Nanobody side chains at a helix-hairpin-helix surface

A surface of short helices and loops, with acidic side chains beside small hydrophobic patches and exposed backbone, poses a mixed chemical problem. A binder has to cover the nonpolar parts without burying polar groups that are left with no partner. The target here was a helix-hairpin-helix domain-containing protein, and the binder was a nanobody. All structures and binding outcomes were predicted by computation, with no experimental affinity measurements behind them.

Target sequence: MMWVEFVKSRQGLAYFAGDIVKMDEENAKTLIDEGFVKPSQQPDESDLPIDLPARSALIKEGLISKDAVLAAKEVLTDIKGIGEKTAAEIIEILGK

Starting nanobody: EVQLVESGGGLVQAGGSLGLSCSASGLIYRPVINGWYRQAPGKQREFVARILLGGNPRYADTVKGRFTISRDNAKNTVYLQMNSLKPEDTAVYYCSSLDSSGRKYWGQGTLVTVSS

In silico complex, binder last:
């Protein structure tokens, strides 16, 4: 068993780029050779700052990276628990 | 290459119903926000509906109560059910997708014509 990270989706599998899964080494080698996965380690939950406002709500919606959260800035208030003030704080913190 | 393809457009009488589909192929990252937009001749593209991966859908005021957005994650397909259609709903309808890496994609559009 080894950890792999998908670099693109493969038809017939329910995995997407950035998904990190544990699989048997024979299957992993096949998918590496076909260019769908790369070797990885057991994942961290997210690269978002640990003290980011509403971090868990963002991760639950699949917004697990800074780039994804910033791209979703106009709709952050659609997420339960994120109001306009919290959305503005999130964008200020991530905005560099 | 990621492609979004709309289908289900056509001609319908006012008061009728029409269902649109948006199929995604070639996906690399997981879709997290999907939406529908529309553009009538001579007008700017406007928001119609959006749905987050685990959240509630949102609608433009002009379509609330008549349109329903839904998503089938297993099929990577997004739907727009349009009921009680009005001539003002005539437009090219576009689907959109935002993925977990922050990339946005658009479909080519499907024409919906509502006759009085």
């Amino acid at each position: 068993m080894m950890w792999v990270e998908f670099v693109k989706s493969r038809q017939g599998l329910a995995y997407f780029a950035g998904d990190i899964v544990k699989m048997d080494e024979e299957n992993a080698k096949t998918l590496i050779d076909e260019g769908f996965v790369k070797p990885s380690q057991q994942p961290d939950e997210s690269d978002l700052p640990i003290d980011l406002p509403a971090r868990s709500a963002l991760i639950k919606e699949g917004l697990i990276s800074k780039d994804a959260v910033l791209a979703a800035k106009e709709v952050l208030t659609d997420i339960k628990g994120i109001g306009e003030k919290t959305a503005a704080e999130i964008i200020e913190i991530l905005g560099k | 290459e990621v492609q979004l393809v709309e289908s289900g457009g056509g001609l319908v009488q006012a008061g009728g119903s029409l269902g649109l589909s948006c199929s995604a192929s070639g996906l690399i990252y997981r879709p997290v926000i999907n939406g529908w937009y529309r553009q009538a001749p001579g007008k700017q593209r406007e928001f119609v509906a959006r749905i987050l991966l685990g959240g509630n859908p949102r609608y433009a005021d002009t379509v609330k109560g008549r349109f329903t957005i839904s998503r089938d994650n297993a099929k990577n397909t997004v739907y727009l059910q349009m009921n009680s259609l009005k001539p003002e709903d005539t437009a090219v309808y576009y689907c959109s997708s935002l993925d977990s890496s922050g990339r946005k994609y658009w479909g080519q559009g499907t024409l919906v014509t509502v006759s009085s």

Numbering runs sequentially along each chain, not by an antibody scheme. In the starting model, the nanobody's CDR1 lay against the target's Ser9, Phe16, Ala17, Asp19, Gly62 and Leu63. CDR2 met target Glu61, Val75, Asp78 and Ile79, while CDR3 reached Ser65, Ala71 and Ala72. Every swap was made in the nanobody, on the best design so far, called the incumbent.

Trial 1 made the CDR3 swap Ser101→Arg, and predicted affinity increased. Both side chains only grazed the target's Ser65, Asp67 and Ala68, so the contacts did not explain the gain. A positive charge near Asp67 may have helped, although no salt bridge appeared. Arg101 was carried forward.

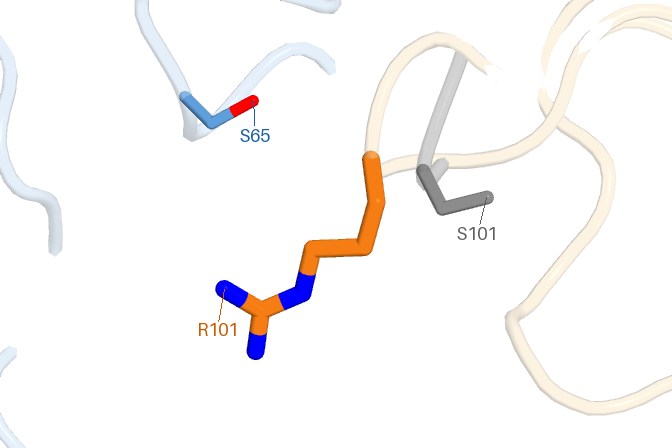
Ser101→Arg near target Ser65, with the old side chain gray, the new one orange and target residues blue, as in all close-ups. Dashes in these pictures mark polar contacts in a single prediction; some don't hold up in repeat predictions, and the text doesn't count them.

Trial 2 tried Ser100→Asn in CDR3, which was predicted to be harmless. Either residue hydrogen-bonded to target Ser65 through its backbone, an interaction that needs no particular side chain. The incumbent kept Ser100.

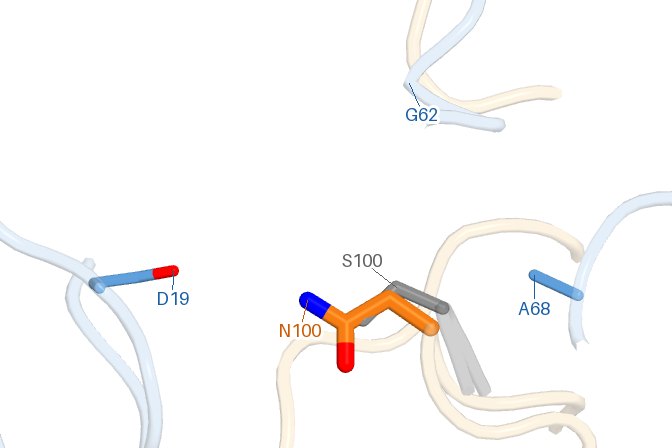
Ser100→Asn with target Asp19, Gly62 and Ala68.

In trial 3, Gly54→Gln in CDR2 outperformed the incumbent in silico. Glycine had offered only a backbone hydrogen bond to target Glu61. Glutamine kept it, lay against Lys60 and Glu61, and hydrogen-bonded to the backbone of Lys60. A long side chain with an amide tip probably suited this exposed helical backbone. Gln54 was retained, although the nanobody's Val32 lost contact with target Leu63.

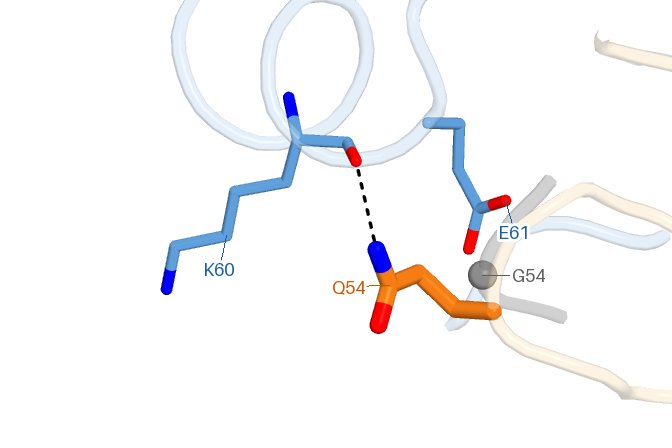
Gly54→Gln beside target Lys60 and Glu61.

Trial 4, Arg58→Lys in CDR2, left predicted affinity about the same. Arginine had both rested against target Asp78 and formed a salt bridge with it, whereas lysine kept only the packing. The bridge apparently contributed little here, as can happen when ion pairing competes with water. Arg58 stayed.

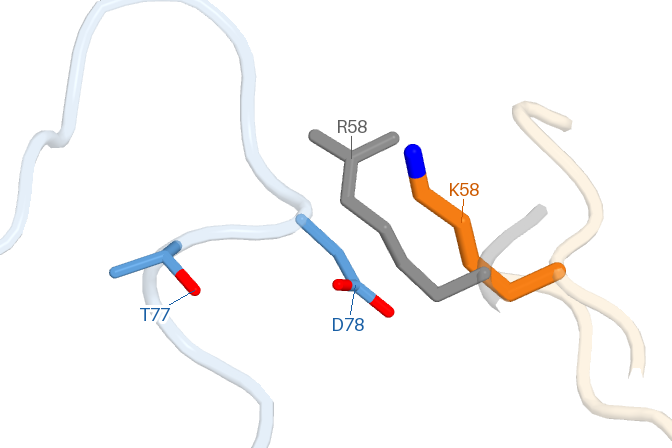
Arg58→Lys near target Thr77 and Asp78.

Trial 5 combined Arg58→Thr with Leu98→Phe in CDR3, and the pair ranked level with the incumbent. Threonine still touched target Asp78, with a hydrogen bond replacing the salt bridge. Phenylalanine covered the same Ala71 and Ala72 as leucine, while the nanobody's Ser100 lost its backbone bond to target Ser65. Gains and losses could have cancelled, and neither swap was kept.

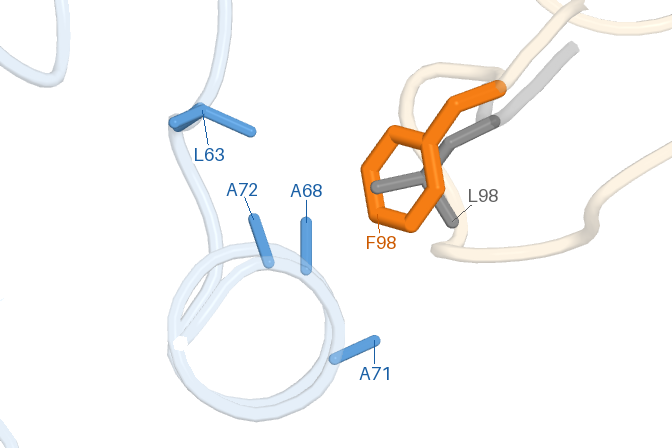
Leu98→Phe with target Leu63, Ala68, Ala71 and Ala72.

With Val32→Ala in CDR1, trial 6 was predicted to bind more tightly. Valine had been touching only target Gly62, but the smaller alanine reached Leu63 as well. The nanobody's Ser100 and Arg101 also gained contact with target Ile64. Removing the branched side chain likely let the nanobody settle closer to this loop. Ala32 joined the incumbent.

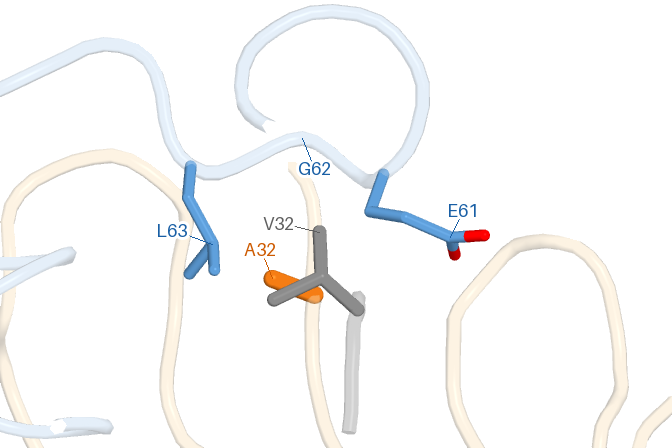
Val32→Ala against target Glu61, Gly62 and Leu63.

Trial 7 brought Arg58→Lys and Ser100→Asn together, and the design ranked worse. Lysine again gave up the salt bridge to target Asp78, while asparagine preserved serine's contacts with Ile64 and Ser65. Elsewhere, the nanobody's Ala32 lost target Leu63 and its Arg101 lost Ile64. Each swap had been neutral alone, but before Ala32 arrived, so either the combination or the new background could have been responsible. Both were dropped.

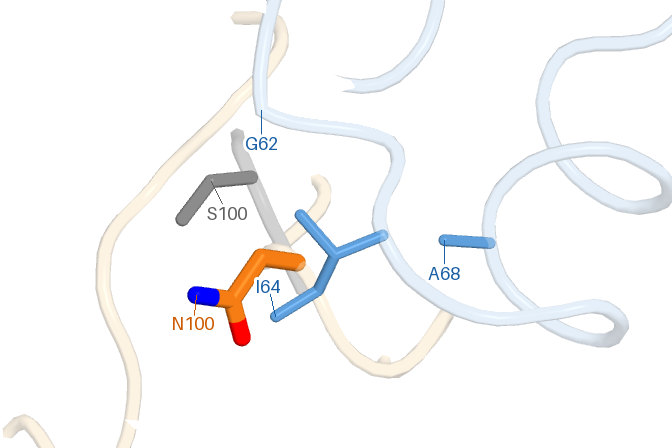
Ser100→Asn with target Gly62, Ile64 and Ala68.

Trial 8 paired Ile28→Leu in CDR1 with Leu52→Phe in CDR2, and predicted affinity rose. Isoleucine had shared a backbone hydrogen bond with target Ala17, whereas Leu28 made no lasting contact. Phe52 kept leucine's contacts with target Glu61, Asp78 and Ile79 and added Val75, and the nanobody's Arg58 gained a hydrogen bond to the backbone of Asp78. A broad ring plausibly covered the Val75 and Ile79 patch better, but the trial could not apportion credit. Both swaps went forward.

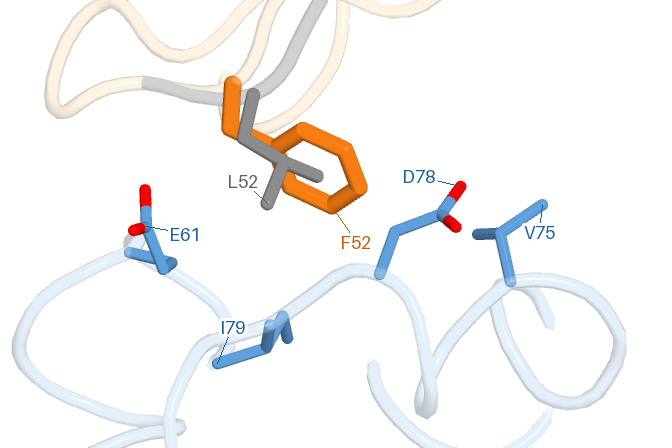
Leu52→Phe among target Glu61, Val75, Asp78 and Ile79.

In trial 9, Asn56→Thr in CDR2 made no real difference in silico. Asparagine had no consistent target contact and threonine merely brushed Asp78, as might be expected at the edge of an interface. Asn56 remained.

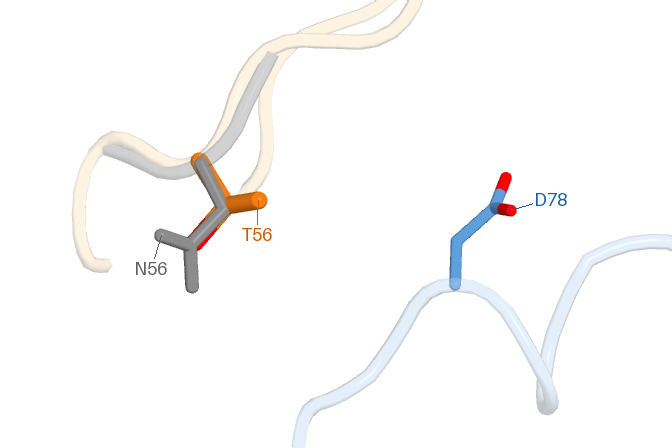
Asn56→Thr near target Asp78, with the old binder overlaid on the new pose.

Trial 10 introduced Ala32→Trp and, in CDR2, Leu53→Gly, and was predicted to bind far more weakly. Ala32 had sat against target Gly62 and Leu63, and Leu53 against Glu61, with a backbone hydrogen bond to it. The variant could not be placed reliably, so its contacts were unknown. Tryptophan may have crowded the loop, and glycine may have removed useful packing, but these effects could not be separated. Neither was kept.

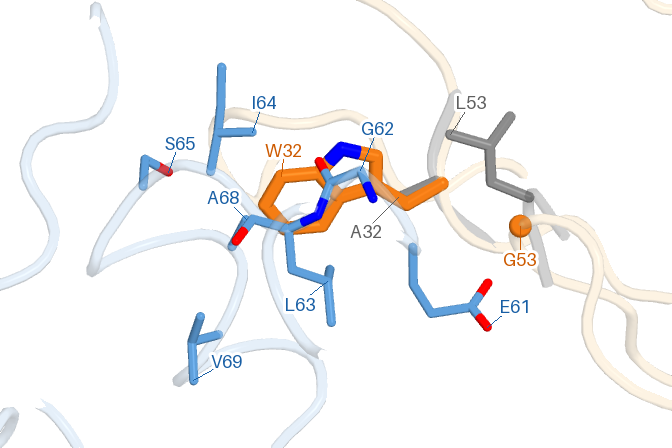
Ala32→Trp and Leu53→Gly with target Glu61 to Ser65, Ala68 and Val69, the variant overlaid on the earlier pose.

Arg58→His, in trial 11, ranked about the same as the incumbent. Histidine stayed against target Asp78 but lost both the salt bridge and the hydrogen bond to its backbone. As with lysine alone, this suggested that the position depended little on ion pairing. Arg58 was left in place.

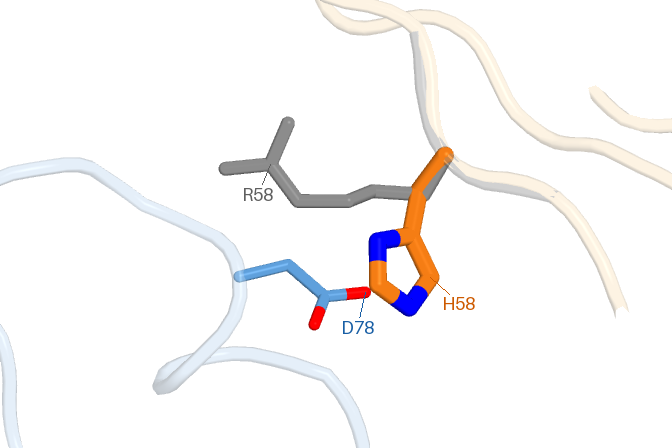
Arg58→His beside target Asp78, with the old binder overlaid on the new pose.

Trial 12 made the swap Ala32→Val, and predicted affinity decreased. Valine touched target Gly62 but not Leu63, and the nanobody's Ser100 lost Ile64. This mirrored trial 6 and strengthened the inference that bulk here held the nanobody off the loop. Ala32 stayed.

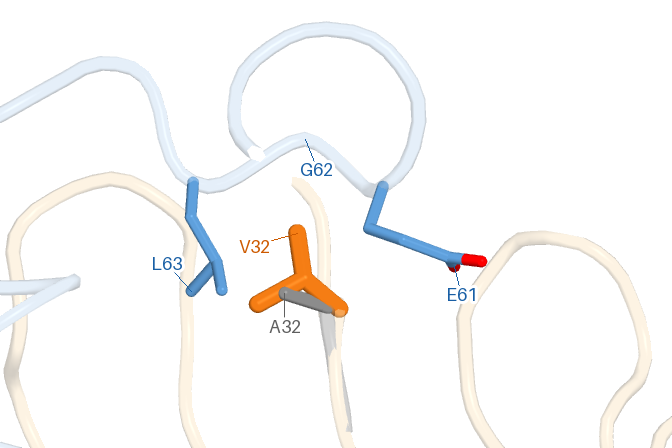
Ala32→Val with target Glu61, Gly62 and Leu63, the old binder overlaid on the new pose.

In trial 13, Leu53→Asn underperformed in silico. Asparagine kept both the packing and the backbone hydrogen bond with target Glu61, so the contacts offered no explanation. Leucine's nonpolar surface may have suited the aliphatic part of the glutamate better than an amide did. The incumbent kept Leu53.

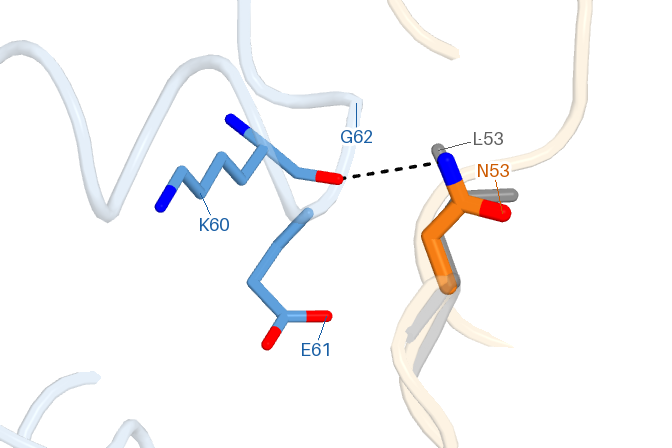
Leu53→Asn near target Lys60, Glu61 and Gly62, with the old binder overlaid on the new pose.

Trial 14 tested Phe52→Ile, which was predicted to be very harmful. Isoleucine retained target Glu61 and Asp78 but lost the hydrophobic Val75 and Ile79. The nanobody's Arg58 also lost its bond to the Asp78 backbone, and Ser100 its bond to target Ser65. Being hydrophobic was evidently not enough, and the shorter, beta-branched side chain probably could not span the patch. Phe52 was retained.

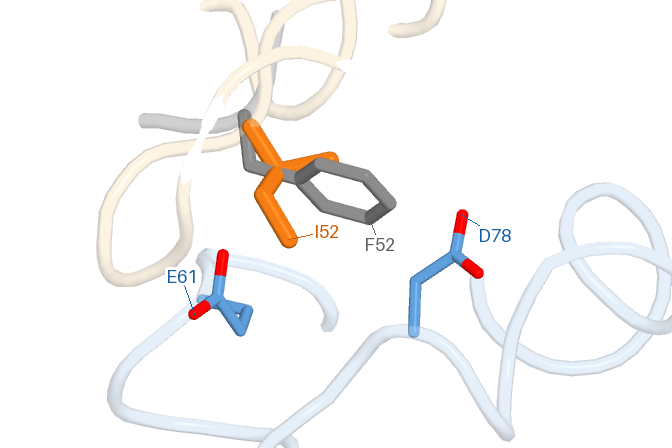
Phe52→Ile with target Glu61 and Asp78, the old binder overlaid on the new pose.

Trial 15 combined Asn56→Ser with Arg101→Asn and was predicted to bind more weakly. Position 56 had no stable target contact either way. Arg101 had skimmed target Glu45, Ile64, Ser65, Asp67 and Ala68, while asparagine no longer reached Glu45 or Ile64. Losing length and positive charge near acidic residues would fit trial 1, though the swaps were not separated. Both were discarded.

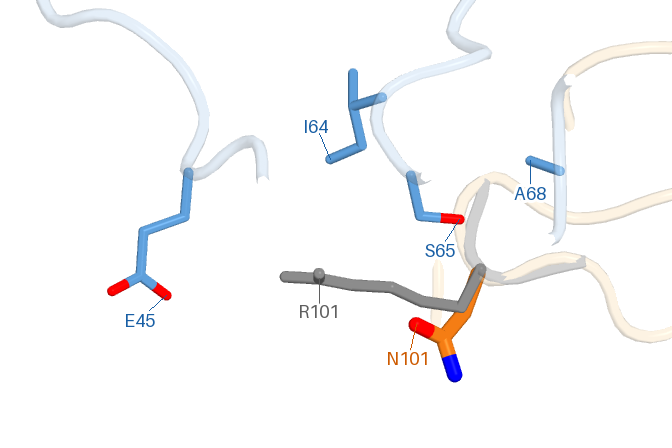
Arg101→Asn with target Glu45, Ile64, Ser65 and Ala68.

With Ala32→Asn in trial 16, predicted affinity fell sharply. Alanine had nestled against target Gly62 and Leu63, but the variant gave no dependable binding arrangement to compare. Asparagine is larger and costly to strip of water, and either property could have hurt in a tight spot. Ala32 remained.

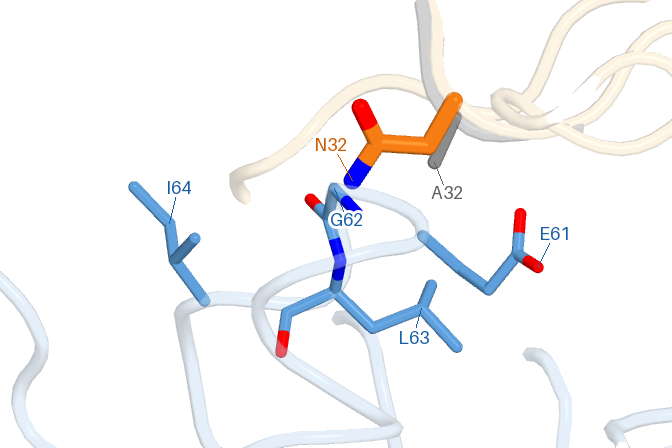
Ala32→Asn with target Glu61 to Ile64, the variant overlaid on the earlier pose.

Trial 17 joined Leu53→Phe to Gly102→Ser in CDR3 and ranked far worse. Leu53 had lain against target Glu61, and Gly102 had lightly contacted Ser65, Asp67, Ala68 and Ala71. The variant's placement was too uncertain to interpret. The ring might have been too bulky, or the loop might have needed glycine's flexibility. Neither swap was adopted.

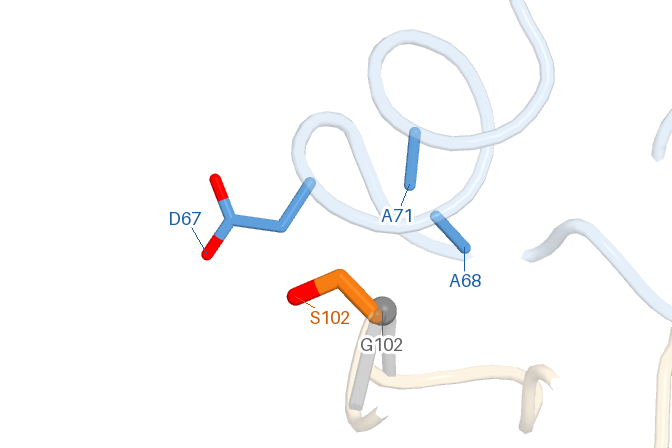
Gly102→Ser near target Asp67, Ala68 and Ala71, with the variant overlaid on the earlier pose.

In trial 18, Asp99→Arg in CDR3 underperformed badly in silico. Aspartate had only grazed target Ala68. Arginine grazed Ala68 and Phe16, and the nanobody's Leu27 gained contact with target Ala17. These small changes did not explain the drop, though reversing the charge may have disturbed CDR3 itself. Asp99 stayed.

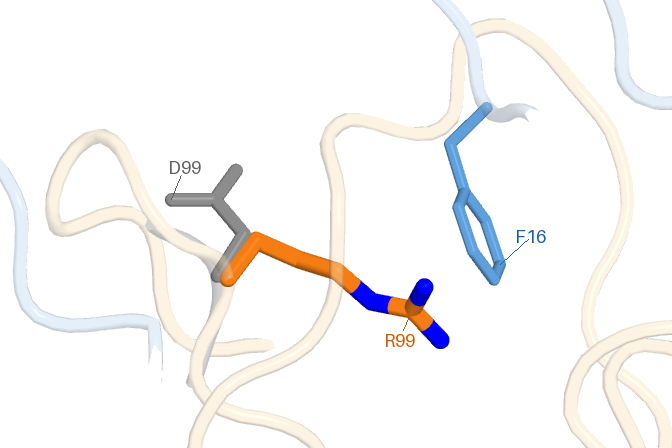
Asp99→Arg near target Phe16, with the old binder overlaid on the new pose.

The best design overall came from trial 8 and carried Ile28→Leu, Val32→Ala, Leu52→Phe, Gly54→Gln and Ser101→Arg. It ranked far better than the start, with moderate confidence in its predicted interface.

Final nanobody: EVQLVESGGGLVQAGGSLGLSCSASGLLYRPAINGWYRQAPGKQREFVARIFLQGNPRYADTVKGRFTISRDNAKNTVYLQMNSLKPEDTAVYYCSSLDSRGRKYWGQGTLVTVSS

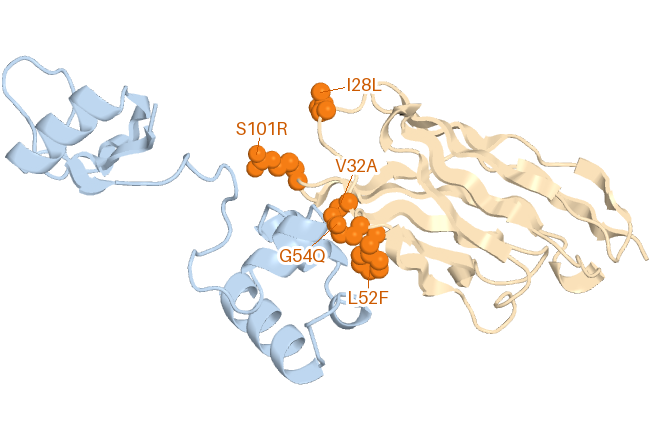
The final complex, with the target pale blue, the nanobody pale orange and the side chains that differ from the start as orange spheres.

Against this target, the predictions favored a close fit to Lys60 through Ser65 together with coverage of Val75, Asp78 and Ile79. On the nanobody, that meant a small alanine at 32 against the Gly62 and Leu63 loop, and an aromatic ring at 52 spanning the hydrophobic patch. Leucine was preferred at 53 against target Glu61, and glutamine at 54, where it reached the Lys60 backbone. Arginine was favored at 101 despite its light contacts.

The nanobody's Arg50 paired with target Asp78 and touched Val75 but was never varied, while position 58 tolerated losing its own salt bridge. Leu98 covered target Ala71 and Ala72, and Ser100 touched Ile64 and bonded to Ser65 through its backbone. The predictions argued against larger residues at 32, isoleucine at 52, asparagine at 53 and arginine at 99, and against assuming that individually harmless swaps would stay harmless when combined on a changed design.